Engineer: One glutamine in a helix of our target, a septum formation family protein from Curtobacterium, meets several aromatic side chains of the starting nanobody.

The target is: MGYNIQAPAQPLQFATTQAAPGEHAWNELAGGECLSPYTDAWAQTYTVVACSTAHAAQLTARIQVEAGAWPGPEDLAAQASQVCQTSQAIDTSAAASYGDVQVQGSYAPDQETWDRGNTFISCFATRSSGQPLTGSLAPDGD

The starting binder is: EVQLVESGGGLVQAGGSLRLSCVASGIDISIHWLAWYRQPPGNERDWVATINVGKTNYADSVKGRFTVSRDNAKNTLYLQMNSLEPEDTATYYCWDFFYRIWGQGTLVTVSS

Here is the predicted structure of the unmutated complex.
């Protein structure tokens, strides 16, 4: 359906299920999507591909931040560093097997984005070598 | 400010040992994924070893000779290097995968 065209700061709709392969806006990714190509954790759009194929990156998890006032970018960066490198956000054993997997977190950079509903930390995994990933690094523990 | 500071490099004879240190500030080393890299003279940086919460991994050229460990109380990452060979001569760097930062490096020279 179309967007609700009311107040200037309309709430964003955040996906609850993984996006199908294809191009998507950042808020349409629920966690688990494999991405290729990939630029960074702050892109406006991403190209989703099947995790069974070689891919540049994965949104391994989208983690809900504690409810309340916008914590600010410094606090959110610290929270991202605390969560995106743990088993809450990534299969750490699978990631370790590559030797060069790295993670990056993105979050609401300002009050407006927070107020529109981006109360998440989005954790992305890539390889520092630029080599591809295969399979999933999502935190499914199984 | 996030910082990584390497130390412990020096001149050592082949067959000898050294332990390198990487002192971190502004990060919790018990959580962060970290690596050692090295840059031989005139060459590109090569991966040596990675440690994360679940596992350590080593380049084939150093397996069995090098060991990565950390001391959470001192917020320090170590690289214990045994059975050193002249080909291990390099500047050794500590790397944080999250902030994507390097230390300044520490030079290891292995003489034959």
């Amino acid at each position: 359906m179309g967007y609700n065209i009311q107040a200037p700061a309309q709430p964003l709709q955040f996906a609850t299920t993984q996006a199908a392969p294809g191009e998507h806006a950042w808020n349409e990714l629920a966690g688990g999507e494999c991405l290729s190509p990939y630029t960074d954790a702050w892109a406006q759009t991403y190209t989703v591909v099947a995790c069974s194929t070689a891919h540049a990156a994965q949104l391994t998890a989208r983690i809900q931040v504690e409810a309340g006032a916008w914590p600010g970018p410094e606090d959110l960066a610290a929270q991202a560093s605390q969560v995106c490198q743990t088993s809450q956000a990534i299969d750490t054993s699978a990631a370790a097997s590559y030797g060069d997997v790295q993670v990056q977190g993105s979050y609401a950079p300002d009050q407006e984005t927070w107020d529109r509903g981006n109360t998440f930390i989005s954790c992305f995994a890539t390889r520092s070598s630029g080599q591809p990933l295969t399979g999933s690094l999502a935190p499914d523990g199984d | 400010e996030v910082q990584l500071v390497e130390s412990g490099g020096g001149l050592v004879q082949a067959g000898g040992s050294l332990r390198l240190s990487c002192v971190a500030s502004g990060i919790d080393i018990s959580i962060h994924w970290l690596a050692w890299y090295r840059q031989p003279p005139g060459n590109e940086r090569d991966w040596v070893a990675t440690i994360n919460v679940g596992k350590t991994n080593y380049a084939d050229s150093v397996k069995g000779r090098f060991t990565v460990s950390r001391d959470n109380a001192k917020n320090t990452l170590y690289l214990q290097m045994n059975s050193l060979e002249p080909e291990d001569t390099a500047t050794y760097y500590c790397w944080d995968f999250f902030y994507r930062i390097w230390g300044q490096g520490t030079l290891v020279t292995v003489s034959s």

Analyst: That is target Gln85, which touches binder His32, Trp33 and Phe98, numbering each chain sequentially rather than by an antibody scheme. Every structure and outcome here is computed, not measured.

Engineer: Is binding enhanced by I31Y in CDR1?

Analyst: No, predicted binding is diminished. Binder Ile31 rests against target Gln82, and with the larger tyrosine the nanobody has no reliable placement.

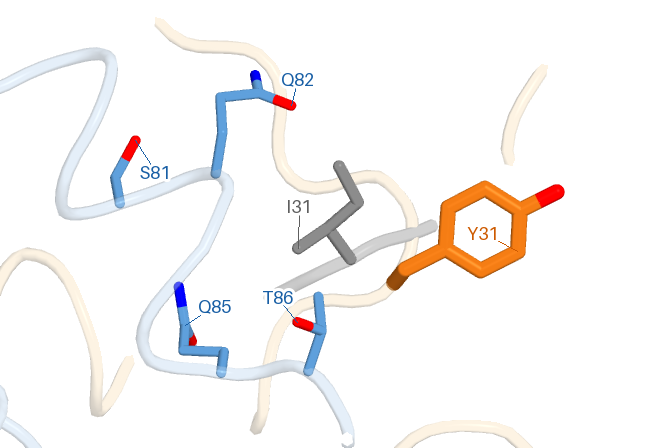
I31Y is overlaid on the earlier pose, with the old side chain gray, the new one orange, and target residues including Ser81 and Gln82 blue. Each close-up shows one of several predicted models, with close polar atoms joined by dashes; the description keeps to bonds found in a majority of the models.

Engineer: Would F97V in CDR3 make the complex more or less stable?

Analyst: More stable, as modelled, so this becomes the running best. Binder Phe97 touches target Asp100 and Gln102, while valine keeps only Gln102. That doesn't explain the gain.

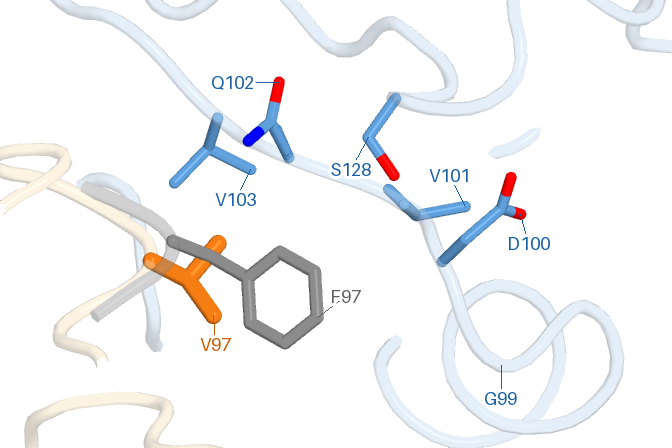
F97V is shown beside target Asp100 and Gln102.

Engineer: How does D28H+F98W+Y99K compare with the running best?

Analyst: It is predicted to bind far worse. Beforehand, binder Asp28 grazes target Gln82, binder Tyr99 touches target Ser81, and binder Phe98 sits between the target's helix and strand. The variant has no dependable pose, and no single edit can be blamed.

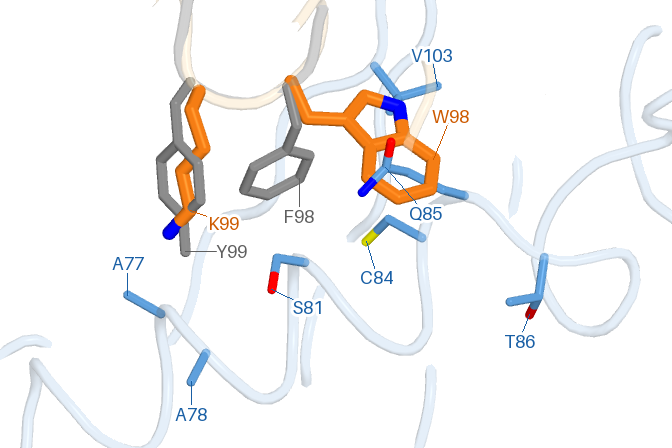
F98W and Y99K are overlaid on the earlier pose near target Ser81, Gln85 and Val103.

Engineer: Does the nanobody bind better with F98W alone?

Analyst: No, far worse in the prediction. Binder Phe98 nestles among target Ala80, Ser81, Gln85, Val103 and Gln104. Tryptophan leaves the docking uncertain, so this version of the binder may not accommodate the larger ring.

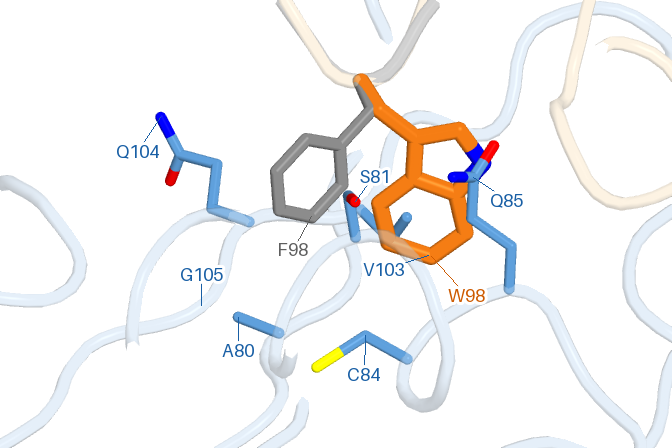
F98W is overlaid on the earlier pose among target Ala80, Ser81, Gln85 and Val103.

Engineer: Is binding enhanced by I31T?

Analyst: No, computed binding is greatly diminished, and no convincing pose emerges. Threonine is smaller and more polar than isoleucine, so it may offer target Gln82 too little packing surface.

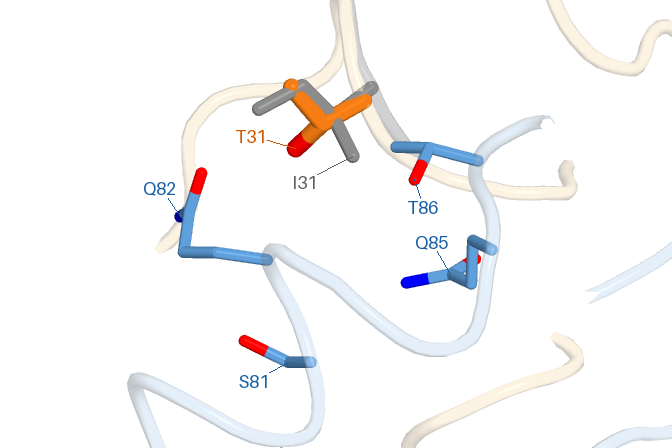
I31T is overlaid on the earlier pose near target Gln82 and Gln85.

Engineer: With V53I in CDR2, would the complex be more or less stable?

Analyst: Much less stable, by prediction. Binder Val53 leans on target Thr92. Isoleucine's extra carbon might crowd that spot, but there is no trustworthy pose to check.

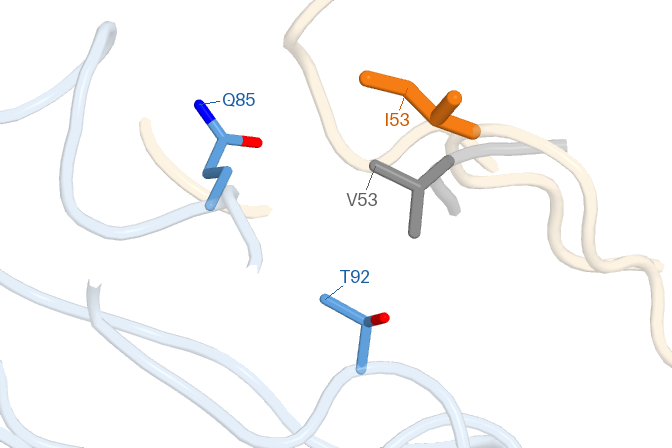
V53I is overlaid on the earlier pose near target Gln85 and Thr92.

Engineer: How does I31Y compare with the running best, now that the binder has Val97?

Analyst: It is expected to bind far worse. Replacing the isoleucine against target Gln82 again leaves the placement unresolved, so binder Val97 does not make tyrosine acceptable.

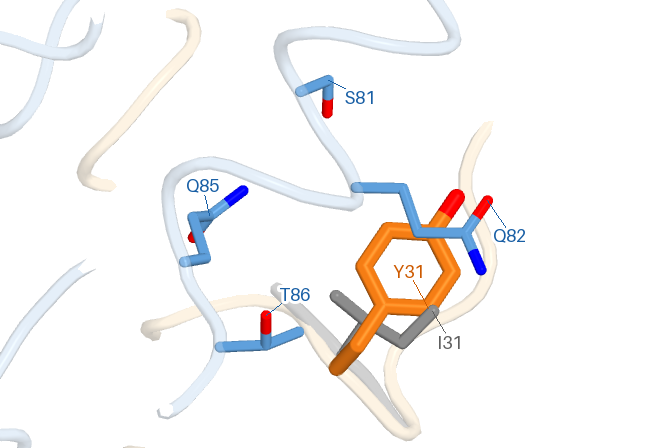
I31Y is shown with target Ser81, Gln82 and Gln85.

Engineer: Does the nanobody bind better with D28I+N57Y+V97P?

Analyst: No, far worse as modelled, with no settled pose. The edits replace binder Asp28 at the rim, binder Asn57, which hydrogen-bonds to the backbone of target Ala96, and binder Val97, against target Gln102. Losing that bond or constraining CDR3 with proline could hurt, but the effects can't be separated.

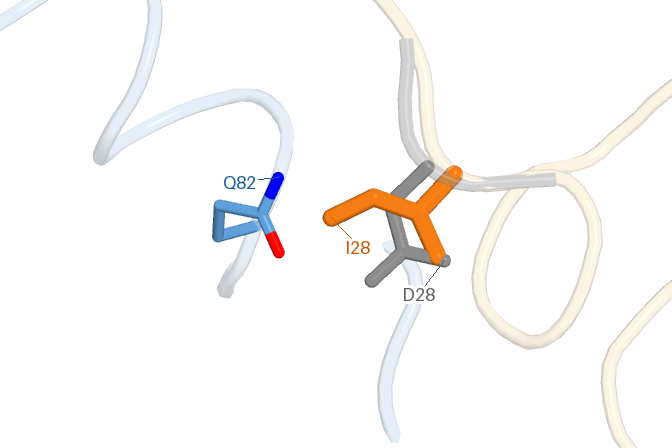
D28I is overlaid on the earlier pose beside target Gln82.

Engineer: Is binding enhanced by I31Y+G54D+F98W?

Analyst: Yes, predicted binding is greatly enhanced, and all three edits carry forward. Binder Tyr31 reaches target Ser81 as well as Gln82. Where binder Gly54 had no consistent contact, aspartate touches and hydrogen-bonds to target Thr92. Binder Trp98 keeps phenylalanine's partners and adds target Cys84 and Gly105, while binder Tyr99 leaves target Ser81.

Both aromatic edits lose on their own. Perhaps the aspartate anchors a pose that suits the larger rings, but G54D isn't tried alone, so the credit belongs to the combination.

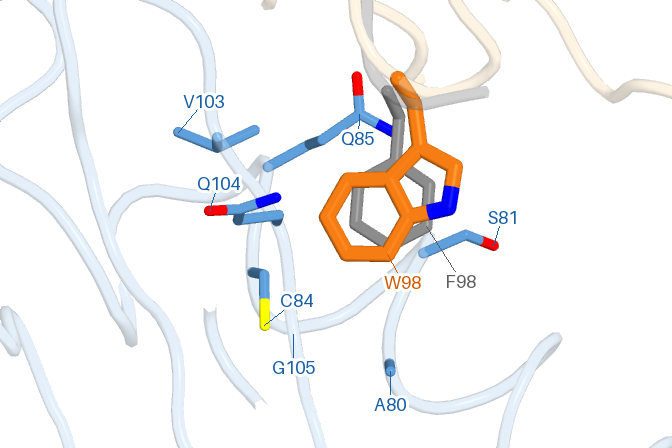
F98W is shown among target Ser81, Cys84, Val103 and Gly105.

Engineer: Would D54T make the complex more or less stable?

Analyst: Much less stable in the prediction, with no reliable placement. Binder Asp54's carboxylate is a good hydrogen-bond acceptor for target Thr92, and neutral, branched threonine probably lacks the reach or geometry to replace it.

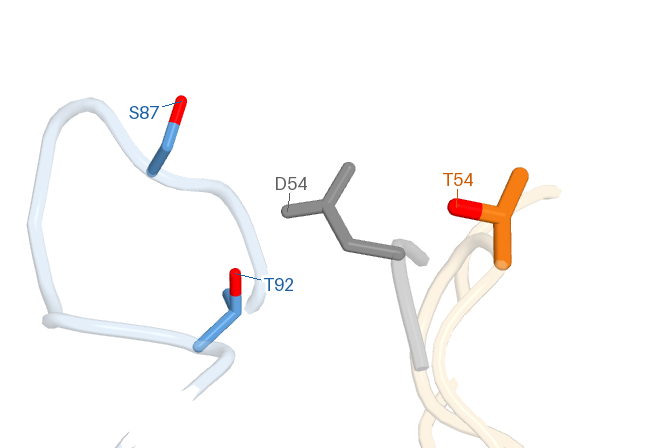
D54T is overlaid on the earlier pose near target Ser87 and Thr92.

Engineer: Following K55N, how does the binder compare with the running best?

Analyst: It is predicted to bind better, and the edit stays. Binder Lys55 lies against target Ser93 and Ala96. Asparagine keeps both contacts and adds hydrogen bonds to target Thr92 and the Ser93 backbone. The short amide seems to suit this helix, outweighing the contacts lost between binder Val53 and target Thr92 and between binder Trp98 and target Gly105.

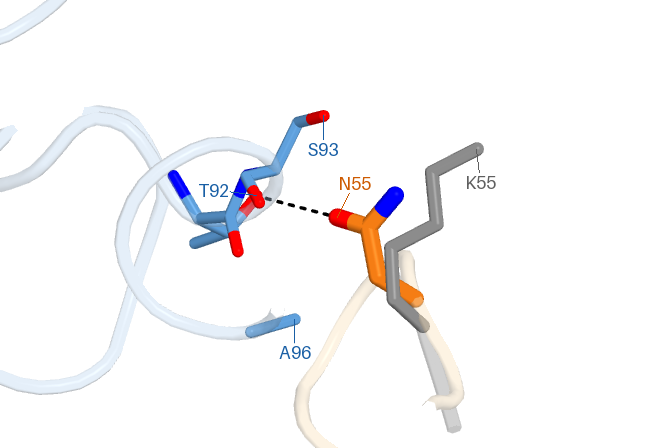
K55N is shown with target Thr92, Ser93 and Ala96.

Engineer: Does the nanobody bind better with Y31L?

Analyst: No, worse as computed. Leucine keeps target Gln82 but loses Ser81, although binder Asp54 gains packing against target Thr92. In this setting, tyrosine's longer reach along the helix appears useful.

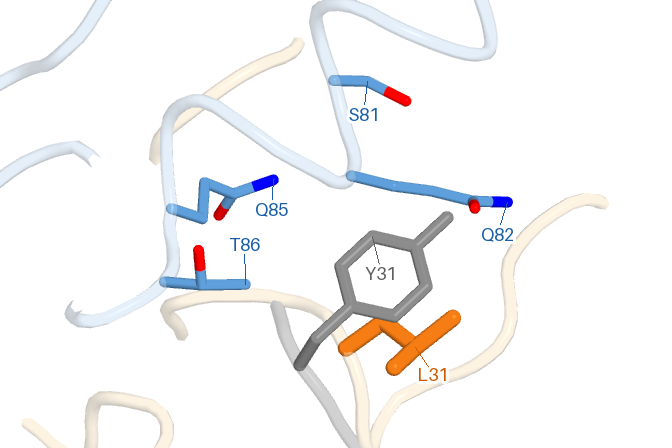
Y31L is shown beside target Ser81 and Gln82.

Engineer: Is binding enhanced by N52D in CDR2?

Analyst: No, modelled binding is sharply diminished. Binder Asn52 hydrogen-bonds to the backbone of target Thr92, whereas aspartate only touches that residue. Binder Asn55 also loses its packing on target Ser93 and Ala96, and trades its bond to the Ser93 backbone for one to the side chain. The site probably needs the amide's hydrogen-bond donor, and another negative charge near binder Asp54 may unsettle the loop.

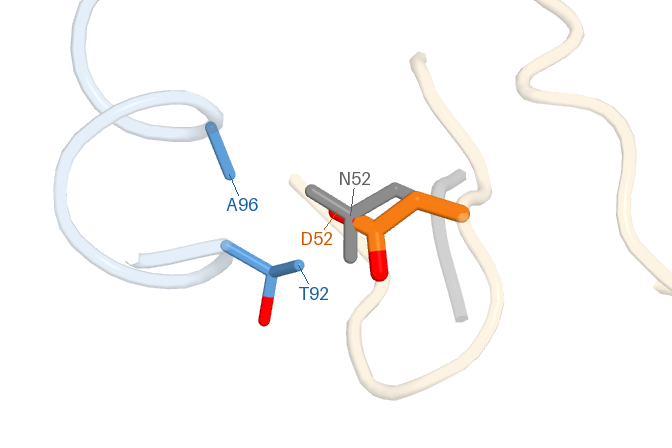
N52D is shown with target Thr92 and Ala96.

Engineer: With W98L, would the complex be more or less stable?

Analyst: Far less stable, by prediction, and no clear pose remains. Binder Trp98 spans from the target helix around Cys84 to the strand at Val103 and Gln104. Leucine is probably too small to bridge them as an aromatic ring can.

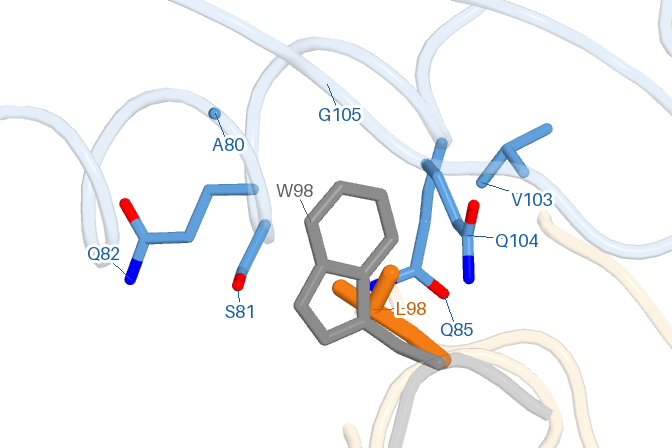
W98L is overlaid on the earlier pose among target Ala80, Ser81, Gln85 and Val103.

Engineer: How does V97F compare with the running best?

Analyst: It is expected to bind better, and it is kept. Phenylalanine regains target Asp100 alongside Gln102. Binder Thr50 also gains packing against target Gly99, and binder Val53 against target Thr92. This reverses an earlier winning edit, which suggests that the preference here depends on the rest of the interface.

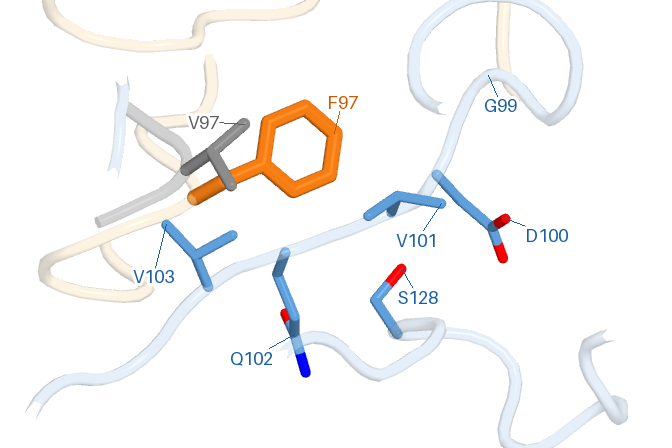
V97F is shown beside target Gly99, Asp100 and Gln102.

Engineer: Which design is best overall?

Analyst: The one carrying I31Y+G54D+K55N+F98W, which is predicted to bind far better than the start: EVQLVESGGGLVQAGGSLRLSCVASGIDISYHWLAWYRQPPGNERDWVATINVDNTNYADSVKGRFTVSRDNAKNTLYLQMNSLEPEDTATYYCWDFWYRIWGQGTLVTVSS

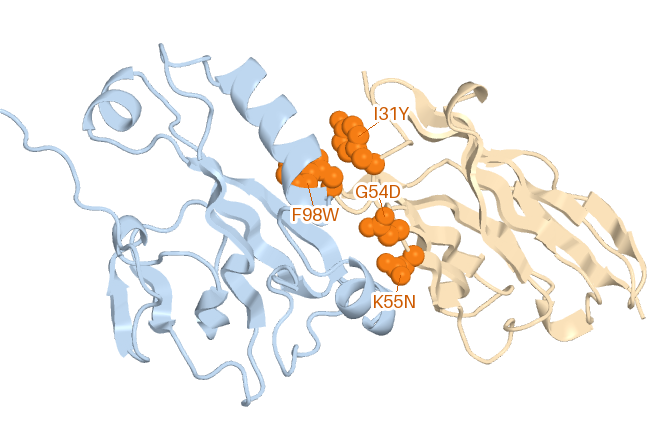
The final complex shows the target in pale blue and the binder in pale orange, with side chains changed from the start as orange spheres.

Engineer: What does this target want from a binder?

Analyst: The predictions favor an aromatic core beside short polar side chains. Binder Trp33, never edited, hydrogen-bonds to target Gln85 and covers target Ile90, Ala95, Val101 and Val103. Binder Trp98 bridges helix and strand, binder Tyr31 covers target Ser81 and Gln82, and binder Phe97 meets target Asp100 and Gln102. Along the target helix from Thr92 to Ser97, the favored design makes hydrogen bonds through binder Asn52, Asp54, Asn55 and Asn57, often to the backbone.

In the binder, the predictions disfavor threonine or leucine at 31, aspartate at 52, isoleucine at 53, threonine at 54 and leucine at 98. They favor Tyr31 and Trp98 when introduced together with Asp54, and neither ring by itself.